The target is a polymerase nucleotidyl transferase domain-containing protein from Gammaproteobacteria.

Target sequence: MENMEDFKADLTKLSSLQIVRKHVFNGQSKILCEDMVYELKEEICSYLNIDFNDVVLVGSGKMGFSIKPSRRYGEFNDDSDLDIAIVSPHLFHTVWKEAFSYKKSRAYWPDSDSFFQFLAAGWVRPDKLPSSKYFEFTGHWWNFFNKVTSSAKYGPYKIRAGLYQSWFFLEEYQKICVEQCIDEVKK

Starting binder: MDDEDEEKAYKRLERLFKLAGINAEENPELYEQFKEFIKQIITSGDSDIDDDDLVILLNFYKRLLK

Modelled complex:
Amino acid sequence: MENMEDFKADLTKLSSLQIVRKHVFNGQSKILCEDMVYELKEEICSYLNIDFNDVVLVGSGKMGFSIKPSRRYGEFNDDSDLDIAIVSPHLFHTVWKEAFSYKKSRAYWPDSDSFFQFLAAGWVRPDKLPSSKYFEFTGHWWNFFNKVTSSAKYGPYKIRAGLYQSWFFLEEYQKICVEQCIDEVKK
Amino acid sequence: MDDEDEEKAYKRLERLFKLAGINAEENPELYEQFKEFIKQIITSGDSDIDDDDLVILLNFYKRLLK
């Protein structure tokens, strides 16, 4: 895979941030054609009422291979998800306020410890949100992404998204994955 | 927290530090902080997080302690 070889060659030449920018954020998806990526981003930004350029396809759906620690350099396949990163200080703040209020109410929420640990890293994990009618964000989020997935408009893949407080925190997440790739080469 | 849950927590911590490439003996503060976090998610019934996401979180907090 030519793009994987280019990524590996850069591990000894570029900083982790340069590699994130060059390979994760920049360039076309190896899985979805340009029109499909445009349509997916347009659907998401229109639904969430956020800037089009703050919706980014990442992961193996973008690069064609994974840089996650347990699946490093695994190629995108039929069991892979299409991973979307969404950057919104406003949505992040809204979810944080609602999550704080929900926690203060002492309602049932077994995932709350993990939710807040990821939140402190600038990452809202939608799979850790309360699943209660008194926390409407969860239902709105999954109703939308499950609908996009079930449409099969973007292939047979699950469309999964994470919400980040800022580009800073999204970059920090991606840099961690890249730095582990760099460390592996140094062994 | 019962004995089985505590054993799961220690085994998972060992796996996470190995996967992250972090020597636990050289990072005692990080280990203790993450040990308590893992124990909390096991006792609360939150066991859905895959190890890749926990490794990323572990590395994130390692950066904060340095």
């Amino acid at each position: 895979m030519e793009n994987m070889e280019d990524f590996k060659a850069d591990l000894t030449k570029l900083s982790s941030l340069q590699i994130v920018r060059k390979h994760v954020f920049n360039g076309q998806s190896k899985i979805l054609c340009e029109d499909m990526v445009y349509e997916l981003k347009e659907e998401i930004c229109s639904y969430l009422n956020i800037d089009f350029n703050d919706v980014v396809l990442v992961g193996s759906g973008k690069m064609g291979f994974s840089i996650k620690p347990s699946r490093r350099y695994g190629e995108f396949n039929d069991d892979s998800d299409l991973d979307i990163a969404i950057v919104s200080p406003h949505l992040f703040h809204t979810v944080w306020k609602e999550a704080f209020s929900y926690k203060k109410s002492r309602a049932y929420w077994p995932d709350s410890d993990s939710f807040f640990q990821f939140l402190a890293a600038g990452w809202v994990r939608p799979d850790k949100l309360p699943s209660s009618k008194y926390f409407e964000f969860t239902g709105h989020w999954w109703n939308f992404f499950n609908k996009v997935t079930s449409s099969a408009k973007y292939g047979p893949y699950k469309i999964r998204a994470g919400l980040y407080q800022s580009w800073f925190f999204l970059e920090e997440y991606q840099k961690i994955c890249v730095e582990q790739c760099i460390d592996e080469v140094k062994k | 927290m019962d004995d089985e849950d505590e054993e799961k927590a220690y085994k998972r911590l060992e796996r996470l530090f190995k996967l992250a490439g972090i020597n636990a003996e050289e990072n005692p503060e990080l280990y203790e902080q993450f040990k308590e976090f893992i124990k909390q998610i096991i006792t609360s019934g939150d066991s859905d997080i895959d190890d890749d996401d926990l490794v990323i979180l572990l590395n994130f907090y390692k950066r904060l302690l340095k």

Every structure and every effect on binding described here is computed, not measured.

Binder Asn59, in helix 3, rests against target Ile176. What happens to predicted binding when the binder carries N59L?

Result: Binding probably improves, and this variant becomes the incumbent, the design that receives the next substitutions. Leu59 touches target Ile176 and Gln180, and binder Ser47 gains hydrogen bonds to target Asp111 and Lys128. Leucine likely suits the nonpolar isoleucine better than an amide does.

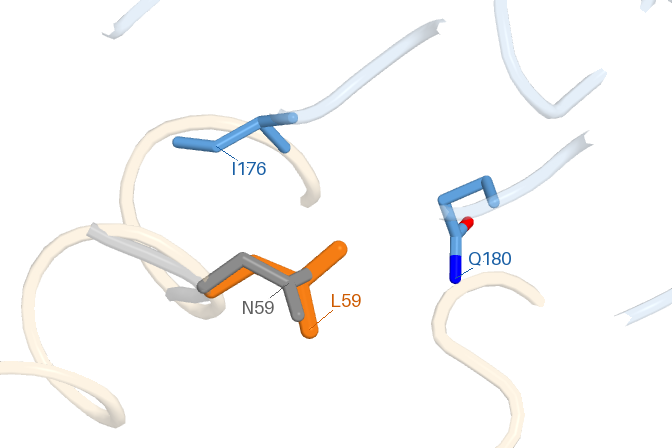
N59L is shown with the old side chain in gray, the new in orange, and target Ile176 and Gln180 in blue. Throughout, dashed lines are the polar contacts of just the one model drawn; the discussion ignores those that don't recur across predictions.

Binder Asp46, in a loop, hydrogen-bonds to target Ser114 and pairs with Lys128, while binder Asp53, in helix 3, pairs with target Arg125. Is the expected effect of D46H/D53I on affinity positive, negative, or null?

Result: Strongly negative, so the incumbent stays. His46 touches target Pro110 and Asp111, and Ile53 retains the aspartate's packing, but both salt bridges vanish. Losing the charges probably matters, though neither substitution is tested alone.

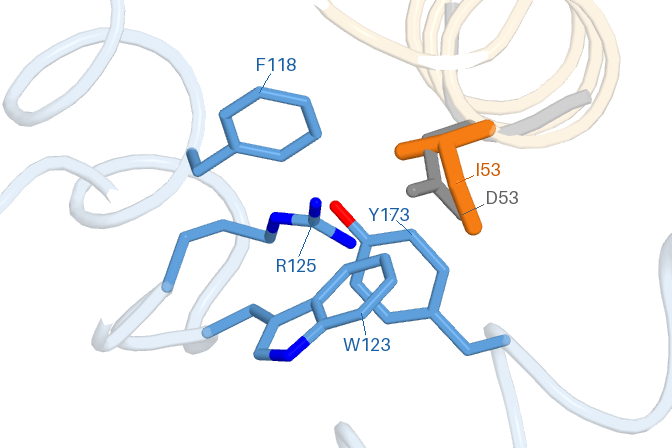
D53I is shown with target Phe118, Trp123, Arg125 and Tyr173.

Binder Ala20, in helix 1, hydrogen-bonds through its backbone to target Gln180, and the binder loop's Ser47 bonds to target Asp111 and Lys128. Is predicted binding lost with A20K/S47W?

Result: Yes, it declines sharply. The variant cannot be placed reliably on the target, so contacts offer no explanation.

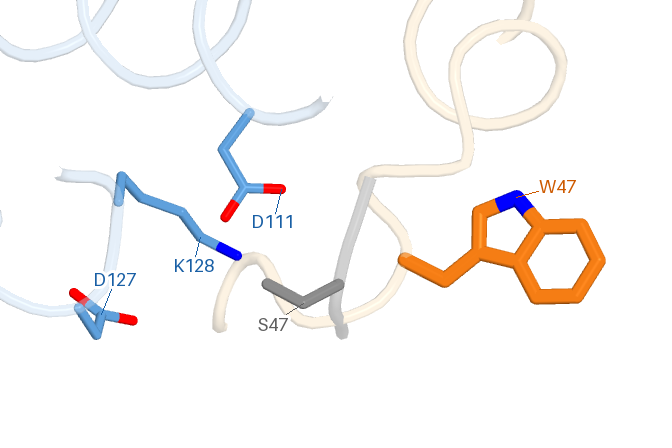
S47W, overlaid on the earlier design's pose, appears with target Asp111, Asp127 and Lys128.

Binder Ile38, in helix 2, makes no consistent target contact, while Ser47 has the hydrogen bonds just described. I38M/S47D: keep or toss?

Result: Keep; modelled binding improves, giving a new incumbent. Neither new residue steadily touches the target, but binder Asp48 gains a salt bridge to target Lys128, and binder Ser44 meets target Pro110. The loop may settle more favorably, though the credit cannot be divided.

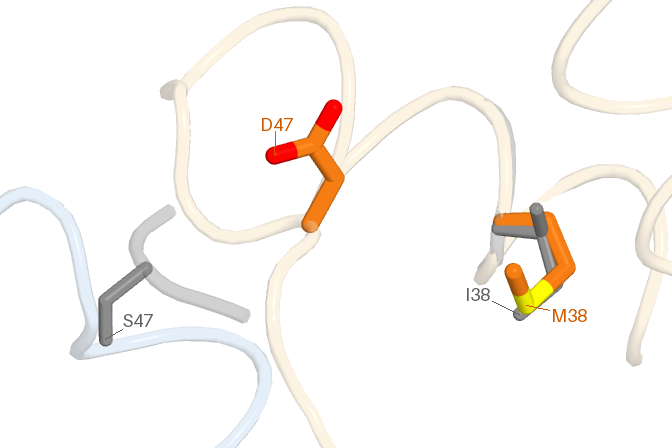
I38M/S47D is shown with the old binder overlaid on the new pose and no target residue near enough to draw.

Binder Ile56, in helix 3, nestles against target Tyr173, Ile176 and Cys177. Is I56D predicted to bind better than, worse than, or the same as the incumbent?

Result: Much worse. Asp56 gains a salt bridge to target Lys68 and a hydrogen bond to Tyr173, but leaves Cys177. Burying a charge in this hydrophobic patch probably costs more than those bonds repay.

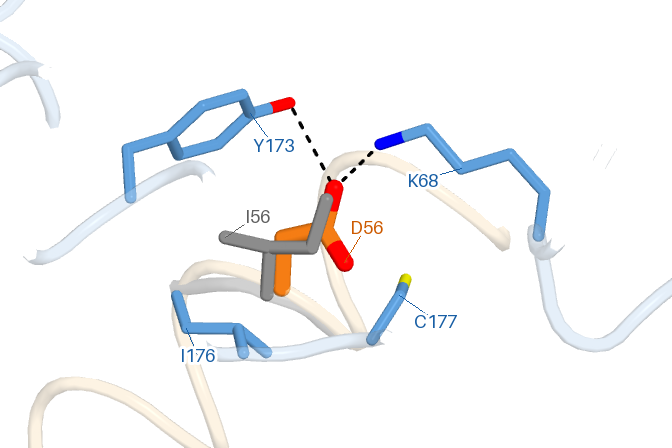
I56D is shown among target Lys68, Tyr173, Ile176 and Cys177.

In binder helix 2, Phe37 touches target Ser114 and Gln117. In helix 3, Val55 meets target Pro69, Leu59 and Arg63 meet target Ile176, and the arginine pairs with target Glu179. What happens to predicted binding with F37T/V55F/L59M/R63Y?

Result: It probably deteriorates greatly. No dependable pose emerges, and the damage cannot be traced to any one substitution.

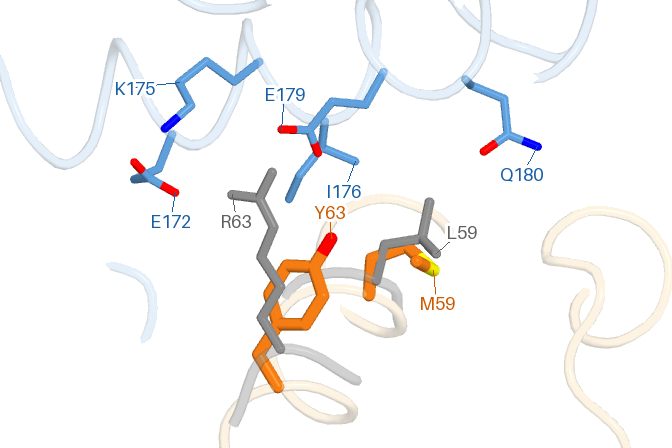
L59M/R63Y appears with target Glu172, Lys175, Ile176, Glu179 and Gln180.

Binder Asp52, in helix 3, hydrogen-bonds to target Ser70, and binder Leu57 lies against target Gln117 and Phe118. Ala20 and Ile56 retain their earlier contacts. Is the computed effect of A20L/D52M/I56V/L57D on affinity positive, negative, or null?

Result: Strongly negative. The binder's placement is too uncertain to read contacts. Removing a hydrogen-bonding side chain and putting charge beside an aromatic ring are both plausible causes.

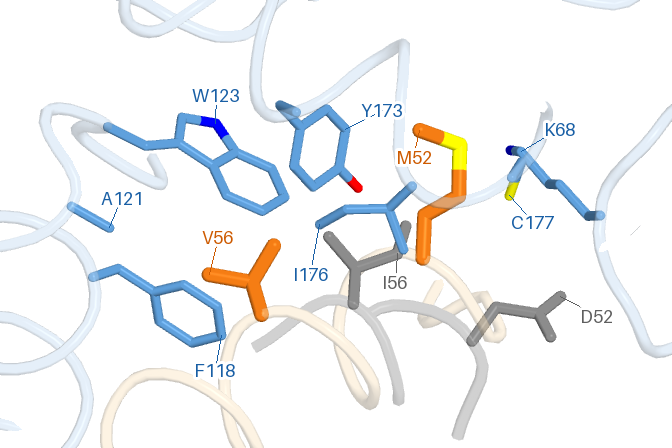
D52M/I56V is shown with target residues including Lys68, Phe118, Tyr173 and Ile176.

Binder Phe60, in helix 3, contacts target Ala121 and Ile176, and binder Arg63 pairs with target Glu179. Is modelled binding lost with F60Y/R63E?

Result: Yes, it falls steeply. Tyr60 keeps the packing and bonds to the backbone of target Tyr173, but Glu63 sits near the like-charged target Glu179. Repulsion is a likely cause, although the added hydroxyl may contribute.

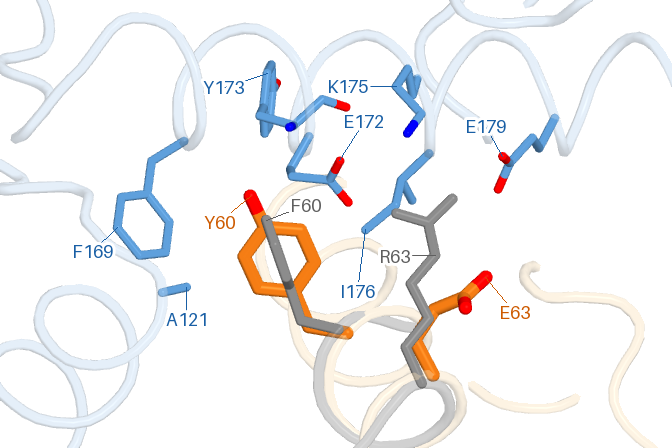
F60Y/R63E appears with target residues including Ala121, Tyr173, Ile176 and Glu179.

Binder Ile49, in the loop, leans on target Phe118 and Lys128. I49Q: keep or toss?

Result: Toss; predicted binding worsens. Gln49 hydrogen-bonds to target Lys128 but leaves Phe118, and binder Asp48 loses its salt bridge. A nonpolar side chain here seems to anchor the loop.

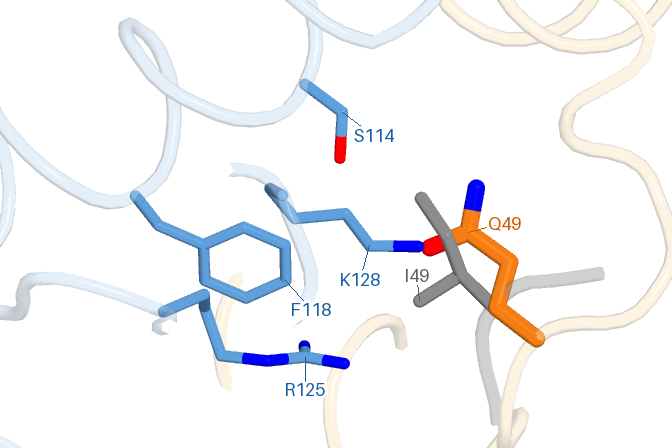
I49Q is shown with target Ser114, Phe118, Arg125 and Lys128.

Binder Ala20 still offers its backbone to target Gln180. Is A20H expected to bind better than, worse than, or the same as the incumbent?

Result: Far worse. His20 only grazes target Pro69 and Gln180, the hydrogen bond disappears, and binder Leu19 leaves target Ser70. Space may be tight here, which would also fit the variants carrying lysine or leucine.

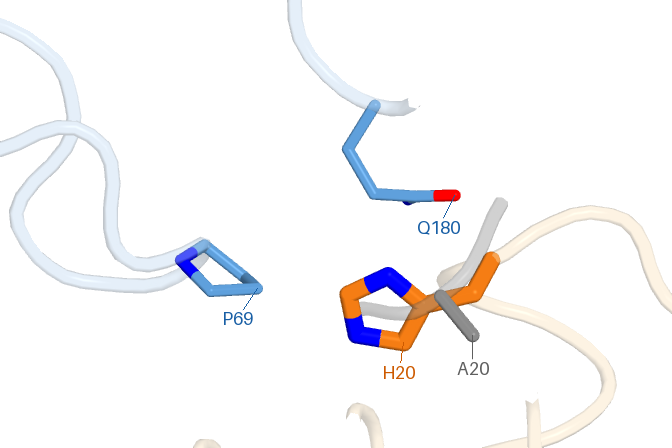
A20H appears beside target Pro69 and Gln180.

Binder Gln40, in helix 2, just brushes target Asp113. What happens to computed binding with Q40K?

Result: It probably improves, and the variant becomes the incumbent. Lys40 now lies against target Asp113. Opposite charges plausibly help, although no salt bridge is seen.

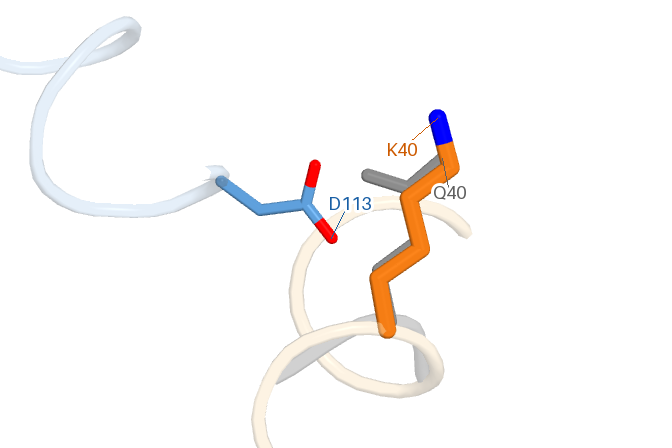
Q40K is shown beside target Asp113.

Binder Phe37 touches target Ser114 and Gln117, while binder Asp53 contacts target Phe118 and Trp123 and pairs with Arg125. Is the predicted effect of F37L/D53M on affinity positive, negative, or null?

Result: Strongly negative. Leu37 trades target Ser114 for Asp113, and Met53 adds contact with target Lys68 but forfeits the salt bridge. Both variants lacking Asp53 fare badly, suggesting that packing cannot replace its charge, though each carries another substitution.

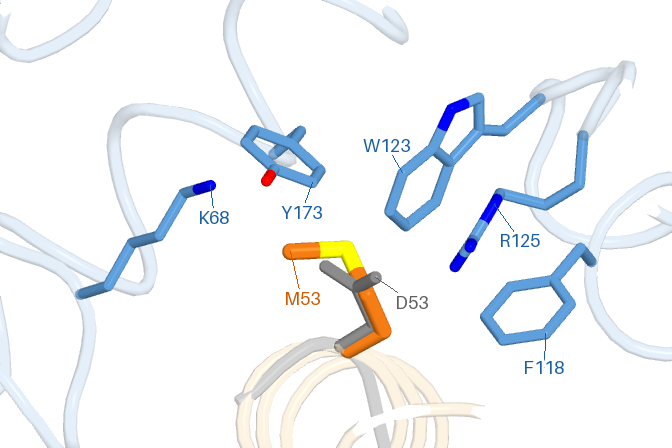
D53M appears among target Lys68, Phe118, Trp123, Arg125 and Tyr173.

Binder Ile41, in helix 2, scarcely reaches target Ser114. Binder Asp46 pairs with target Lys128 but sits near the like-charged Asp111. Is predicted binding lost with I41Q/D46N?

Result: Yes, by a wide margin. Gln41 contacts target Ser114, and Asn46 hydrogen-bonds to target Asp111, Ser114 and Lys128. Yet the salt bridge goes, as does binder Ser44's bond to the backbone of target Pro110. Both also vanish in the His46 variant, so the charge may help organize this loop.

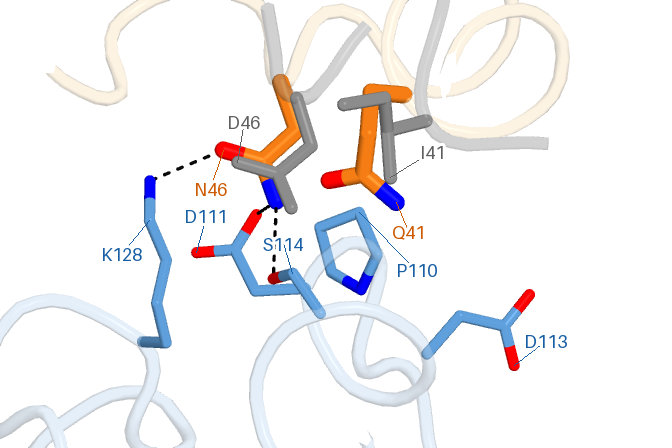
I41Q/D46N is shown with target Pro110, Asp111, Asp113, Ser114 and Lys128.

Binder Glu7, in helix 1, has no regular target partner, while Tyr61, in helix 3, hydrogen-bonds to the backbone of target Gln117. E7K/Y61F: keep or toss?

Result: Either. Predicted binding is about the same, and the incumbent stays. Lys7 finds no partner, and Phe61 only skims target Gln117 and Ala120, so the tyrosine's hydrogen bond appears dispensable.

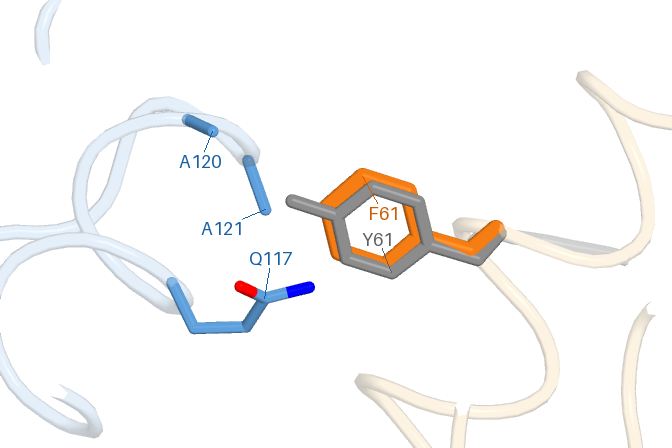
Y61F appears with target Gln117, Ala120 and Ala121.

Binder Asp2, near the N terminus, and Phe34, in helix 2, lack steady target contacts. Binder Leu19 touches target Ser70, and binder Ile41 grazes target Ser114. Is D2S/L19M/F34W/I41L modelled to bind better than, worse than, or the same as the incumbent?

Result: Better, so it is kept. Ser2 and Trp34 remain unengaged, Met19 holds target Ser70, and Leu41 settles against target Ser114. Binder Ile56 gains target Pro69, while Ala20 loses its hydrogen bond and Asp53 leaves target Phe118. Closer packing may explain the gain, but no substitution is isolated.

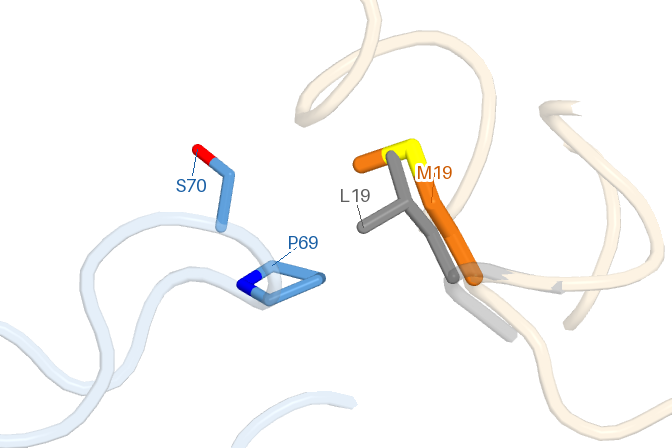
L19M is shown beside target Pro69 and Ser70.

The best design overall carries D2S/L19M/F34W/I38M/Q40K/I41L/S47D/N59L and is predicted to bind far better than the starting binder.

Final binder: MSDEDEEKAYKRLERLFKMAGINAEENPELYEQWKEFMKKLITSGDDDIDDDDLVILLLFYKRLLK

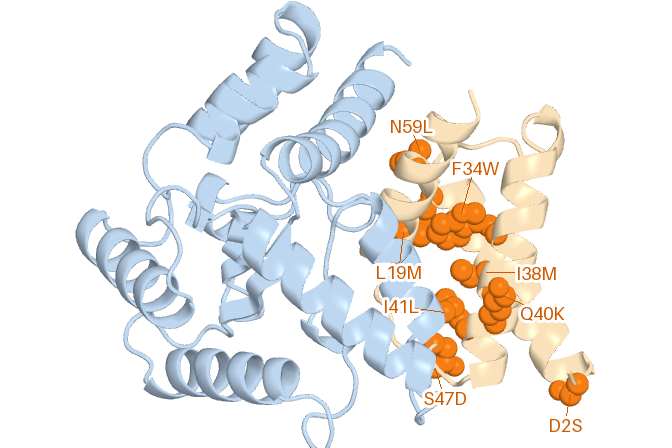
The final complex shows the target in pale blue, the binder in pale orange, and side chains changed from the start as orange spheres.

The predictions favor a hydrophobic face on binder helix 3: Ile56, Leu59 and Phe60 around target Ile176, with binder Leu57 and the loop's Ile49 on target Phe118. Around it they favor complementary charges: binder Asp46 and Asp48 for target Lys128, Asp53 for target Arg125, Asp50 and Asp52 for target Arg71, Arg63 for target Glu172 and Glu179, and Lys40 near target Asp113.

Single substitutions argue against charge at binder position 56, a polar amide at 49 or 59, and bulk at 20. Combined ones suggest, less firmly, avoiding neutral residues at 46 and 53 and an acid at 63. Extra hydrogen bonds do not rescue predicted binding in the variants that give up these hydrophobic contacts or salt bridges.